# Designing a minibinder for a Bacillota nucleotidyltransferase domain

The target is a nucleotidyltransferase domain-containing protein from Bacillota.

Target sequence: MISDSEMEKYIEGWRRRADQARRRMEEQAREAFAAAKRLAGMLAAEPGVRRVWLYGSLAGYFKGYRRFEEDSDIDLAVEGLPPKDYFPVLARLNRELERNVDLIDLDACPAALKEAVQERGILLYERPELAADPCQRTAGPG

Starting binder sequence: MRREEADEVLRARESAKRRFRELFRKYGDSPRIKLYAYNYLFLALSARGIPQSDEYLREFAERVRERIRETGDDPRREEETFREIVREIL

The predicted pose of the binder on its target:
């Protein structure tokens, strides 16, 4: 039979290990997000790319509705990538990191998937021309 | 689209991707198989707008596994098989 003092030491040890694991996971998530931004920059450099989104558990973690796992994928989605460039780009992104990188071509995926990414994801890149308000430009001189 | 509906769509994709990875785990020692079978076929299906249901993905995974089993010791036949499967689903 273990003493109250021994039990308290075991509980404190479990607590300490849980705290360390939580802090490690938080650091991993920040590093993964920084990596996602670098990959978005690589995608933005490809001709034709209009927008890049982050989705999945990493996006959900930073938006407050999901937990992040240490080996979670980096889930990206792109608008404007020419179809011929899809697999070469995907291969390059996967060589860049040890984590698996998923890439959705939003111009060719089911509409429900595109809408879900836009609703729950984080916009990482948008071409400057698209960020301007089209209504302001089309209102004309009046 | 409402957030709950969006979450269901994204979780379905995540589940399908996990299932693909599990079904092809035994082929993970071959970089070419891993590139084409796990992530490539799944991502190709996504890129072409092909339905992402668990049933669809399971059926495609099983078809790919069967063909790999039949041609797995001849890389040229294996690659031809992957090209044919991709053409059939794209």
């Amino acid at each position: 039979m273990i003493s109250d003092s021994e039990m308290e030491k075991y509980i404190e040890g479990w607590r300490r290990r849980a705290d360390q694991a939580r802090r490690r996971m938080e650091e991993q998530a920040r590093e993964a997000f920084a990596a996602a931004k670098r990959l978005a920059g690589m995608l933005a450099a490809e001709p034709g790319v209009r927008r890049v989104w982050l989705y999945g558990s990493l996006a959900g973690y930073f938006k407050g509705y999901r937990r992040f796992e240490e080996d979670s994928d980096i889930d990206l989605a792109v608008e404007g990538l020419p179809p011929k460039d899809y697999f070469p780009v995907l291969a390059r992104l996967n060589r860049e990191l040890e984590r698996n990188v998923d890439l959705i071509d939003l111009d060719a995926c089911p509409a429900a998937l595109k809408e879900a990414v836009q609703e729950r994801g984080i916009l990482l890149y948008e071409r400057p021309e698209l960020a301007a308000d089209p209504c302001q430009r089309t209102a004309g001189p009046g | 689209m409402r957030r709950e509906e969006a979450d269901e769509v994204l979780r379905a994709r995540e589940s399908a991707k996990r299932r693909f990875r599990e079904l092809f785990r035994k082929y993970g020692d071959s970089p070419r198989i891993k590139l084409y079978a796990y992530n490539y076929l799944f991502l190709a299906l996504s890129a072409r707008g092909i339905p992402q249901s668990d049933e669809y993905l399971r059926e495609f995974a099983e078809r790919v596994r069967e063909r790999i089993r039949e041609t797995g010791d001849d890389p040229r036949r294996e690659e031809e098989t992957f090209r044919e499967i991709v053409r059939e689903i794209l």

All structures and binding effects described here are computed estimates, and only experiments could confirm them.

## Contacts along binder helices 1 and 2

What happens when the binder changes valine 9 to alanine, leucine 43 to asparagine and arginine 76 to glutamate? Val9, in helix 1, rests on target Leu113 and Ala116; Leu43, in helix 2, meets target Tyr86; loop residue Arg76 has no lasting target contact.

Result: The modelled interaction gets much stronger, and this mutant becomes the working design. Ala9 and Asn43 only graze the target, while binder Tyr36 gains contact with target Leu90. The helices may settle better, though no single mutation can be credited.

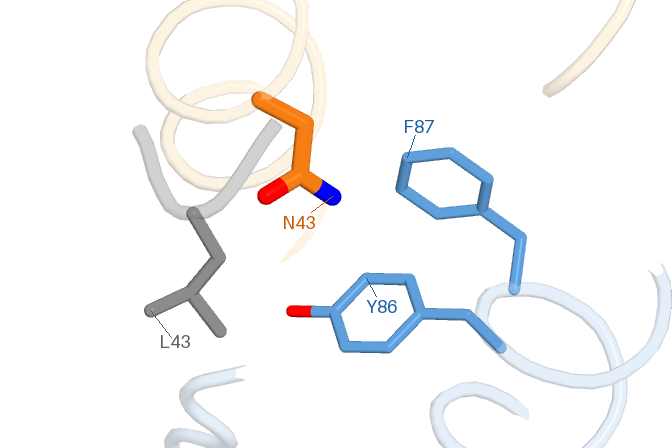
Leucine 43 to asparagine beside target Tyr86 and Phe87, with the old side chain gray, the new one orange and target residues blue. These views use one predicted model apiece and draw its polar contacts as dashes; the discussion ignores those that don't recur across predictions.

What does leucine 10 to methionine do? Binder Leu10, in helix 1, sits against target Tyr55, Ala116 and Arg120.

Result: The modelled interaction becomes much weaker, so leucine stays. Met10 loses target Arg120, and binder Met1 loses its contacts, although binder Ala9 now reaches target Ala112. Branched leucine probably fits this site better than flexible methionine.

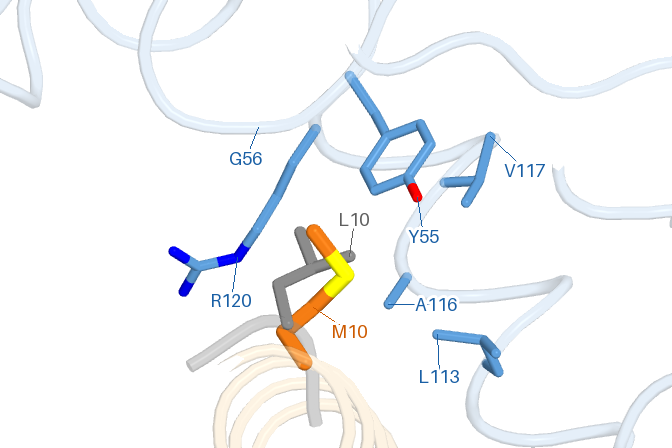
Leucine 10 to methionine, with target Tyr55, Ala116 and Arg120.

How about proline 31 to aspartate with tyrosine 36 to isoleucine, both in binder helix 2? Pro31 brushes target Asn100, while Tyr36 lies against target Phe87, Leu90 and Ala91.

Result: This pair makes the modelled interaction stronger and joins the working design. Asp31 still only brushes Asn100, Ile36 keeps Leu90 and Ala91, and a backbone hydrogen bond appears between binder Arg32 and target Asn100. Compact isoleucine may suit the nonpolar patch, or aspartate may stabilize the start of the helix.

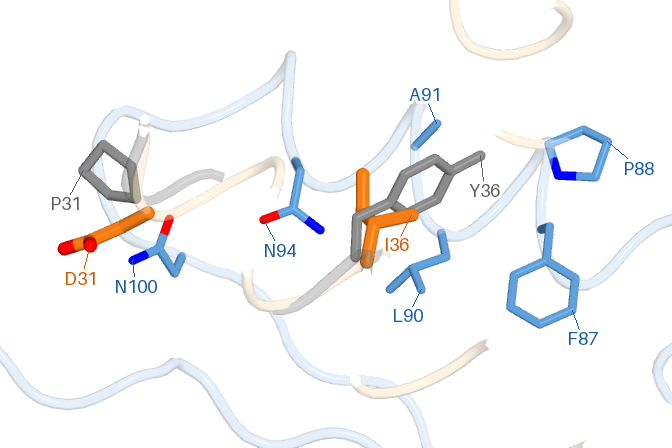
Tyrosine 36 to isoleucine and proline 31 to aspartate, with target Phe87, Leu90, Ala91 and Asn100.

How does leucine 10 to methionine fare in this updated binder? Leu10 still touches target Tyr55, Ala116 and Arg120.

Result: Again the modelled interaction gets much weaker, and the mutation is dropped. Met10 trades target Arg120 for Leu113, and binder Met1 and Arg3 lose some packing. The repeat suggests that shape matters here as well as hydrophobicity.

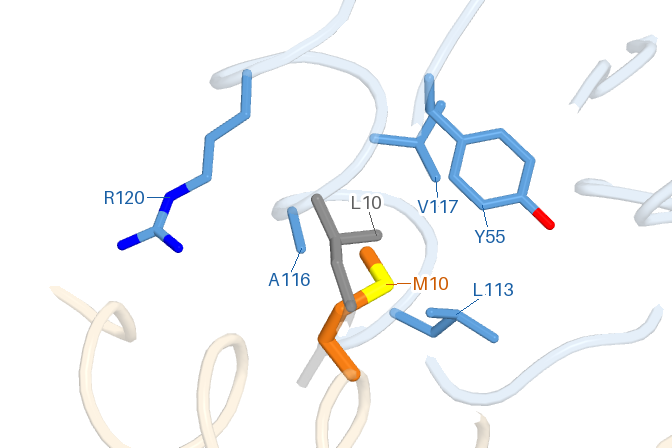
Leucine 10 to methionine, with target Tyr55, Leu113, Ala116 and Arg120.

What follows from alanine 6 to methionine plus aspartate 7 to glutamate? In binder helix 1, Ala6 nestles against target Ala116, Glu119 and Arg120, and Asp7 forms a salt bridge with that arginine.

Result: A much weaker modelled interaction rules the pair out. Glu7 keeps the bridge, but Met6 touches target Glu115 in place of Arg120, and binder Arg3 loses its bridge to target Glu119. The added bulk may push the helices apart.

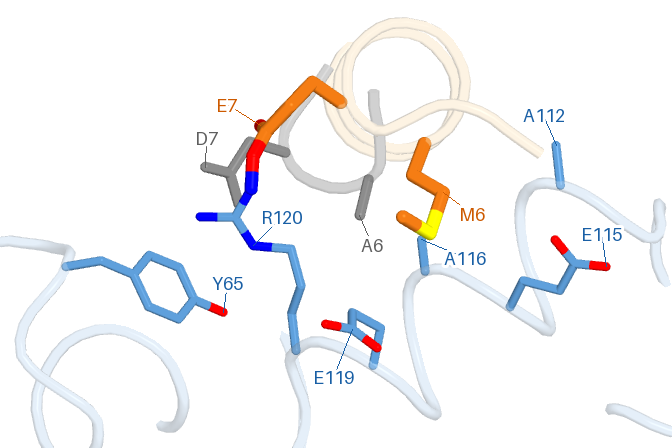
Alanine 6 to methionine and aspartate 7 to glutamate, with target Glu115, Ala116, Glu119 and Arg120.

## Polar contacts and their neighbours

What if binder helix 2 takes asparagine 43 to aspartate and serine 46 to aspartate? In the working design, Asn43 rests on target Tyr86, and Ser46 skims target Ala108 and Pro110.

Result: The modelled interaction is much weaker, and neither mutation is kept. The mutant cannot be placed reliably on the target, so its contacts are unknown. Two negative charges may be costly to bring against this largely nonpolar surface.

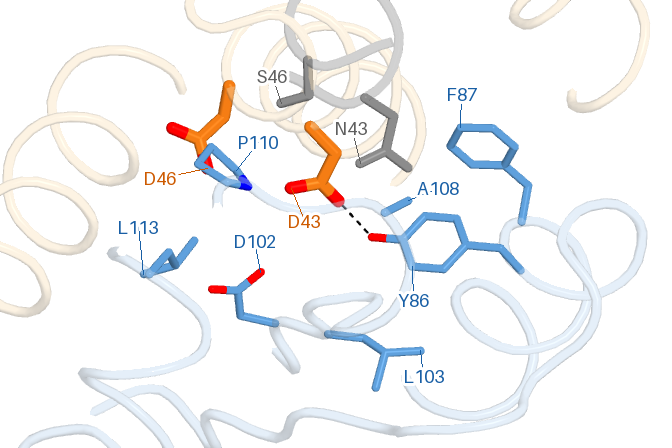
Asparagine 43 to aspartate and serine 46 to aspartate, with target Tyr86, Ala108 and Pro110.

What comes of methionine 1 to lysine with arginine 21 to histidine? Met1, at the binder's tip, touches target Ala112, Glu115 and Ala116; Arg21, in helix 1, pairs with target Asp73.

Result: The modelled interaction weakens sharply, and the mutant is set aside. No dependable bound arrangement emerges. Lysine may pack less well than methionine, and histidine, shorter and mostly neutral, is unlikely to preserve the salt bridge.

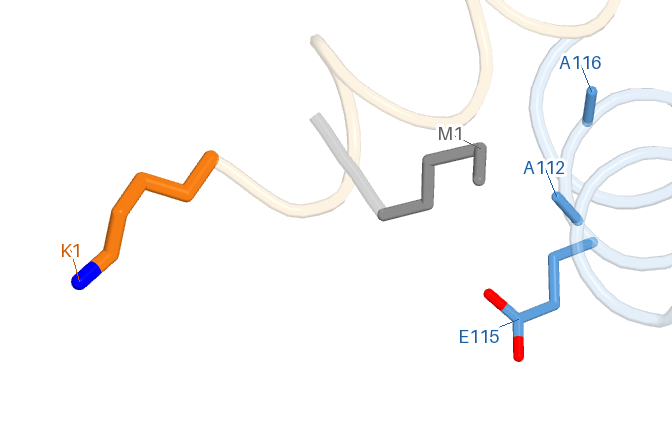
Methionine 1 to lysine, with target Ala112, Glu115 and Ala116.

What is the effect of arginine 13 to methionine? From binder helix 1, Arg13 hydrogen-bonds to target Tyr55, lies against Tyr55 and Ile104, and forms a salt bridge with Asp102.

Result: This single mutation makes the modelled interaction much weaker, so arginine stays. The binder's placement becomes uncertain. Methionine can mimic arginine's nonpolar stem but lacks its charged, hydrogen-bonding tip, which probably anchors the helix.

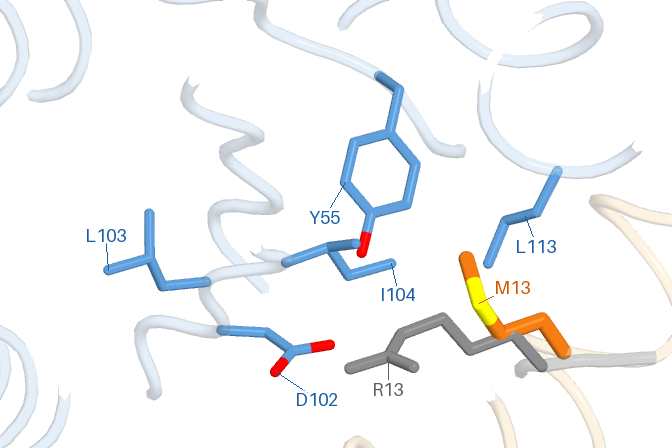
Arginine 13 to methionine, with target Tyr55, Asp102 and Ile104.

## The packing surfaces

How does the binder respond to tyrosine 40 to glutamine? Tyr40, in helix 2, leans on target Phe87.

Result: The modelled interaction gets much weaker, and tyrosine is retained. Gln40 still reaches Phe87, but binder Phe42 loses contact with target Pro110. A polar amide probably covers the phenyl ring less well than another ring does.

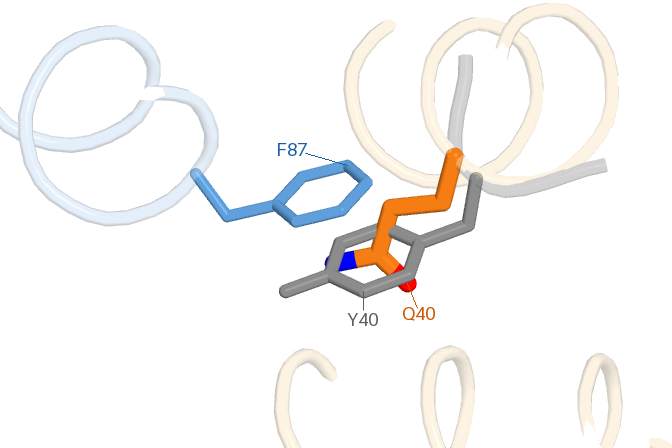
Tyrosine 40 to glutamine, with target Phe87.

What about leucine 10 to valine, isoleucine 36 to valine and glutamate 79 to lysine together? Binder Leu10 touches target Tyr55, Ala116 and Arg120; Ile36 meets target Leu90 and Ala91; Glu79, in helix 4, touches target Phe87.

Result: All three are discarded, as the modelled interaction is much weaker. The mutant has no trustworthy docked position. The smaller valines may underfill both patches, though the charge reversal could also contribute.

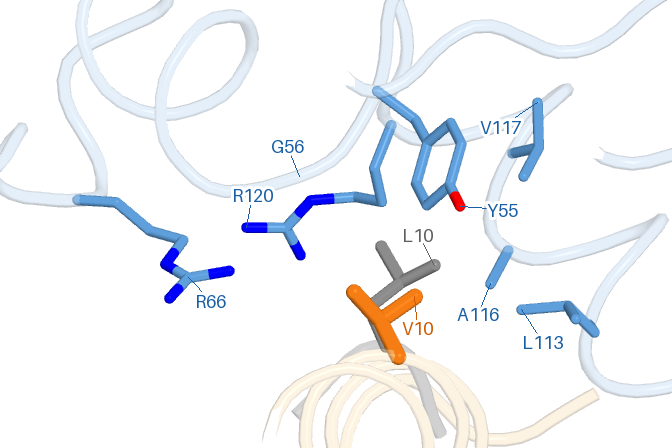
Leucine 10 to valine, with target Tyr55, Ala116 and Arg120.

What does leucine 35 to phenylalanine change? Leu35, in binder helix 2, lies along target Asn100, Val101 and Asp102.

Result: The modelled interaction turns much weaker, so leucine remains. Phe35 keeps only Asn100, and the backbone hydrogen bond between binder Arg32 and that residue disappears. The rigid ring may be too large to lie close against the target's strand.

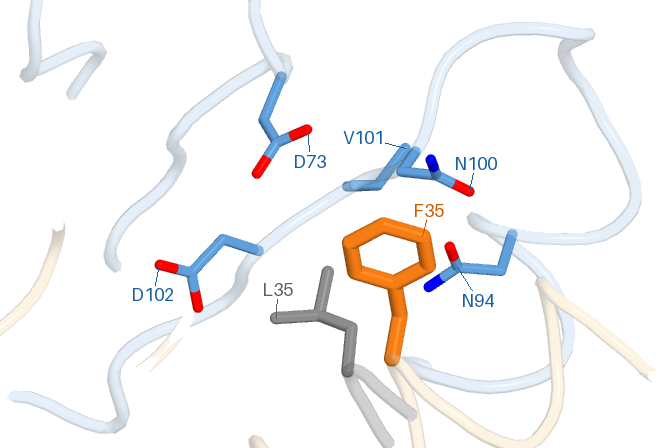
Leucine 35 to phenylalanine, with target Asn100, Val101 and Asp102.

## The charged stretch of binder helix 1

What happens with glutamate 14 to tryptophan? Binder Glu14 forms a salt bridge with target Arg66, but also sits near the similarly charged target Glu69.

Result: The modelled interaction gets much weaker, and glutamate stays. Trp14 scarcely meets Arg66; binder Arg13 gains target Leu113, while binder Met1 loses target Ala116. The salt bridge seems to outweigh any repulsion from Glu69.

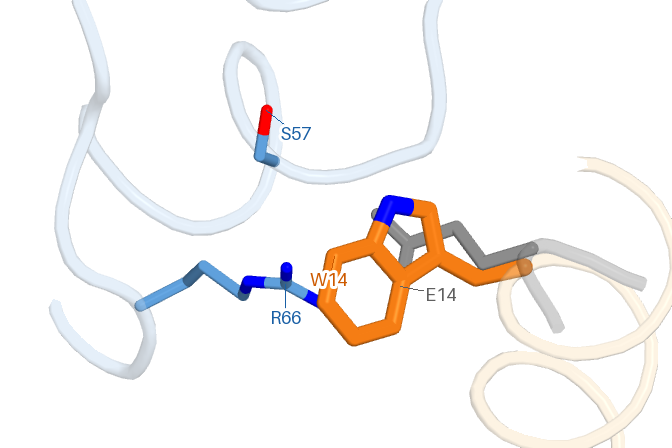
Glutamate 14 to tryptophan, with target Ser57 and Arg66.

And glutamate 14 to aspartate, arginine 21 to proline and aspartate 73 to glycine? Binder Glu14 and Arg21 pair with target Arg66 and Asp73, respectively. The binder's own Asp73, in a loop, makes no consistent target contact.

Result: With a much weaker modelled interaction, this mutant is dropped. How it would sit is unclear. Proline removes a positive charge and may disrupt helix 1, while the shorter aspartate may fall short of Arg66.

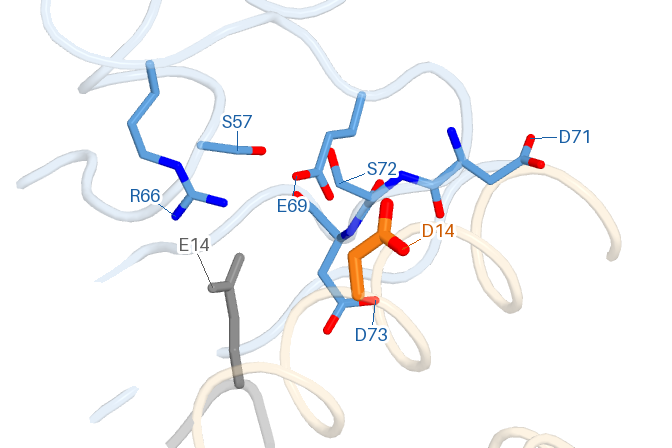
Glutamate 14 to aspartate, with target Arg66 and Glu69.

How do aspartate 7 to glutamate, arginine 13 to aspartate and phenylalanine 42 to valine combine? Binder Asp7 pairs with target Arg120; Arg13 engages target Tyr55, Asp102 and Ile104; Phe42, in helix 2, covers target Cys109, Pro110 and Leu113.

Result: The modelled interaction becomes much weaker, and none is carried forward. No reliable complex is predicted. Repulsion between binder Asp13 and target Asp102 is plausible, as is lost ring packing, but the effects cannot be separated.

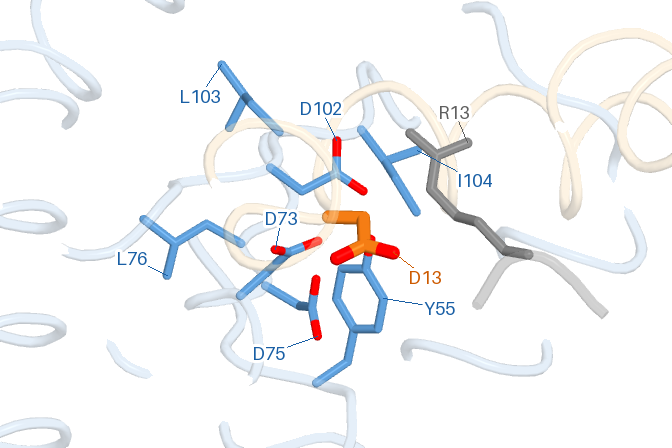
Arginine 13 to aspartate, with target Tyr55, Asp75, Asp102 and Ile104.

## Binder loops and adjoining helices

What does aspartate 29 to valine do? Asp29 sits in a binder loop with no persistent target contact.

Result: The modelled interaction gets stronger, and Val29 enters the working design. It makes no persistent contact either, and the backbone hydrogen bond between binder Arg32 and target Asn100 is lost. The contacts do not explain this gain.

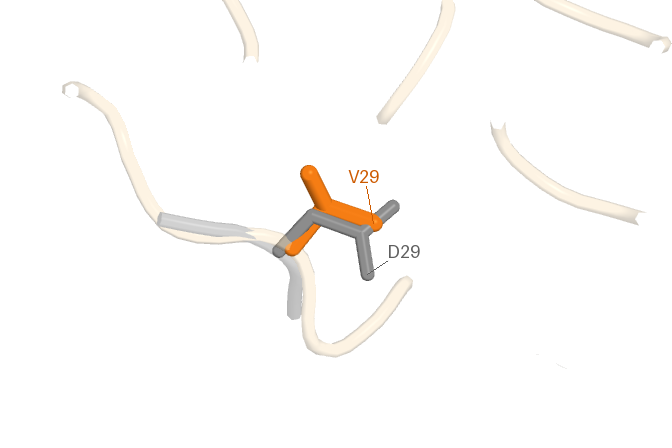
Aspartate 29 to valine, with no target residue near enough to draw.

What about glutamate 79 to leucine? Glu79, in binder helix 4, rests against target Phe87.

Result: The modelled interaction is essentially unchanged, and the working design keeps glutamate. Leu79 touches the same ring, suggesting that either side chain's carbon atoms can supply this contact.

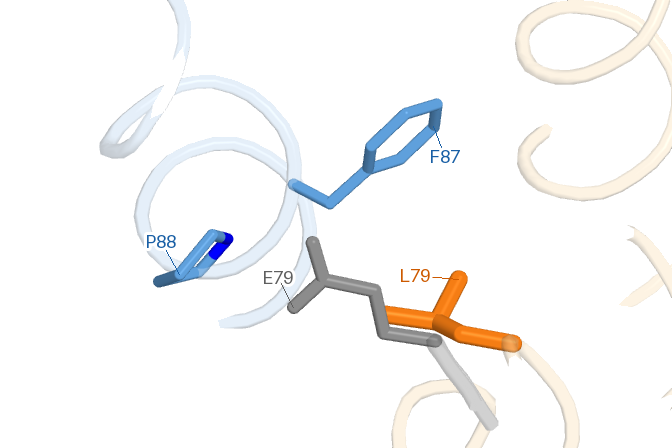
Glutamate 79 to leucine, with target Phe87 and Pro88.

How does asparagine 39 to histidine play out? Asn39, in binder helix 2, hydrogen-bonds to target Tyr86, Asp102 and the backbone of Leu103, and touches Leu90.

Result: The modelled interaction weakens greatly, so asparagine stays. His39 touches Tyr86, Leu90 and Asp102 but hydrogen-bonds only to Asp102, which binder Leu35 no longer reaches. Asparagine's small amide, both donor and acceptor, probably matches a geometry that the ring cannot.

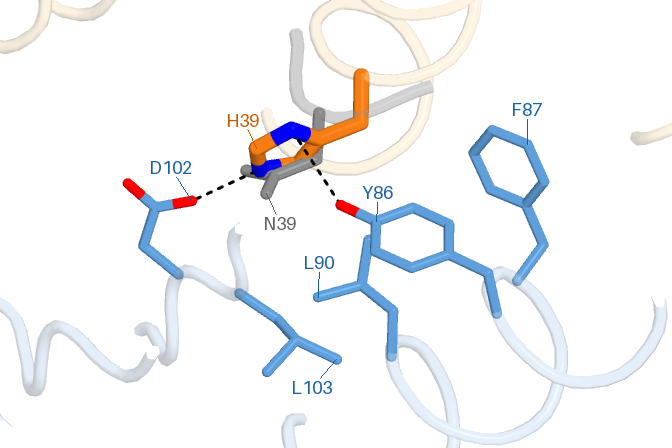
Asparagine 39 to histidine, with target Tyr86, Leu90, Asp102 and Leu103.

What follows methionine 1 to isoleucine, arginine 3 to lysine and glutamate 14 to proline? Binder Met1 touches target Ala112, Glu115 and Ala116. In helix 1, Arg3 lies against target Arg120 despite their shared charge, and Glu14 pairs with target Arg66.

Result: The modelled interaction gets much weaker, leaving the working design as it was. The mutant's position is unresolved. Proline cannot form the salt bridge and may kink the helix, though the other mutations could contribute.

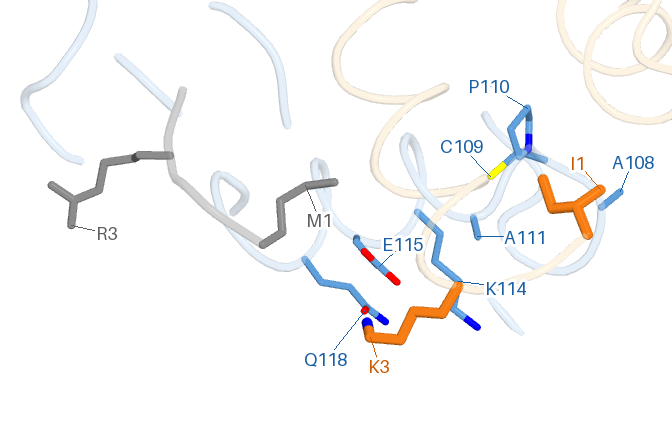
Arginine 3 to lysine and methionine 1 to isoleucine, with target Pro110, Lys114 and Glu115.

## The whole interface

The best design carries valine 9 to alanine, aspartate 29 to valine, proline 31 to aspartate, tyrosine 36 to isoleucine, leucine 43 to asparagine and arginine 76 to glutamate. Its modelled interaction is much stronger than the starting binder's, and its interface is predicted with confidence.

Final binder sequence: MRREEADEALRARESAKRRFRELFRKYGVSDRIKLIAYNYLFNALSARGIPQSDEYLREFAERVRERIRETGDDPEREEETFREIVREIL

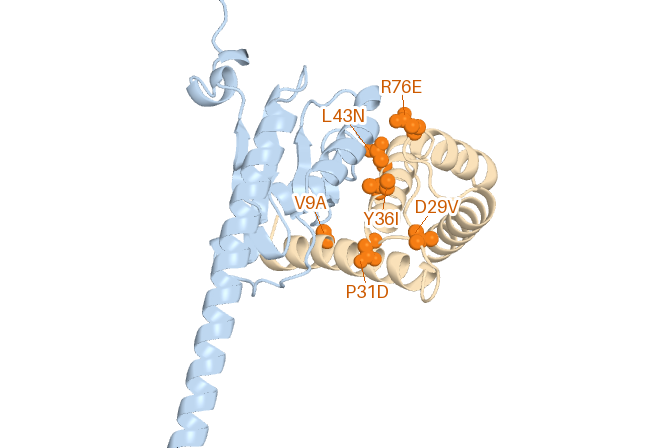
The final complex, with the target pale blue, the binder pale orange and side chains that differ from the start as orange spheres.

On binder helix 1, the predictions favor leucine at 10 against target Tyr55, Ala116 and Arg120, arginine at 13 for target Tyr55 and Asp102, and glutamate at 14 for target Arg66. Binder Asp7, Lys17 and Arg21 add complementary charges, and small residues seem to suit 6 and 9, though none of these was tested alone.

On helix 2, they favor asparagine at 39 for its hydrogen bonds, leucine at 35 along the target's strand, and tyrosine at 40 against target Phe87. Binder Ile36, Phe42 and Asn43 extend that packing, while position 79 in helix 4 accepts glutamate or leucine.

The predictions argue against reshaping the close-fitting leucines, stripping the charge from 13 or 14, or replacing the amide at 39 or the ring at 40. Judging from combined mutations only, they also disfavor bulk at 6, acidic residues at 43 and 46, and proline within helix 1.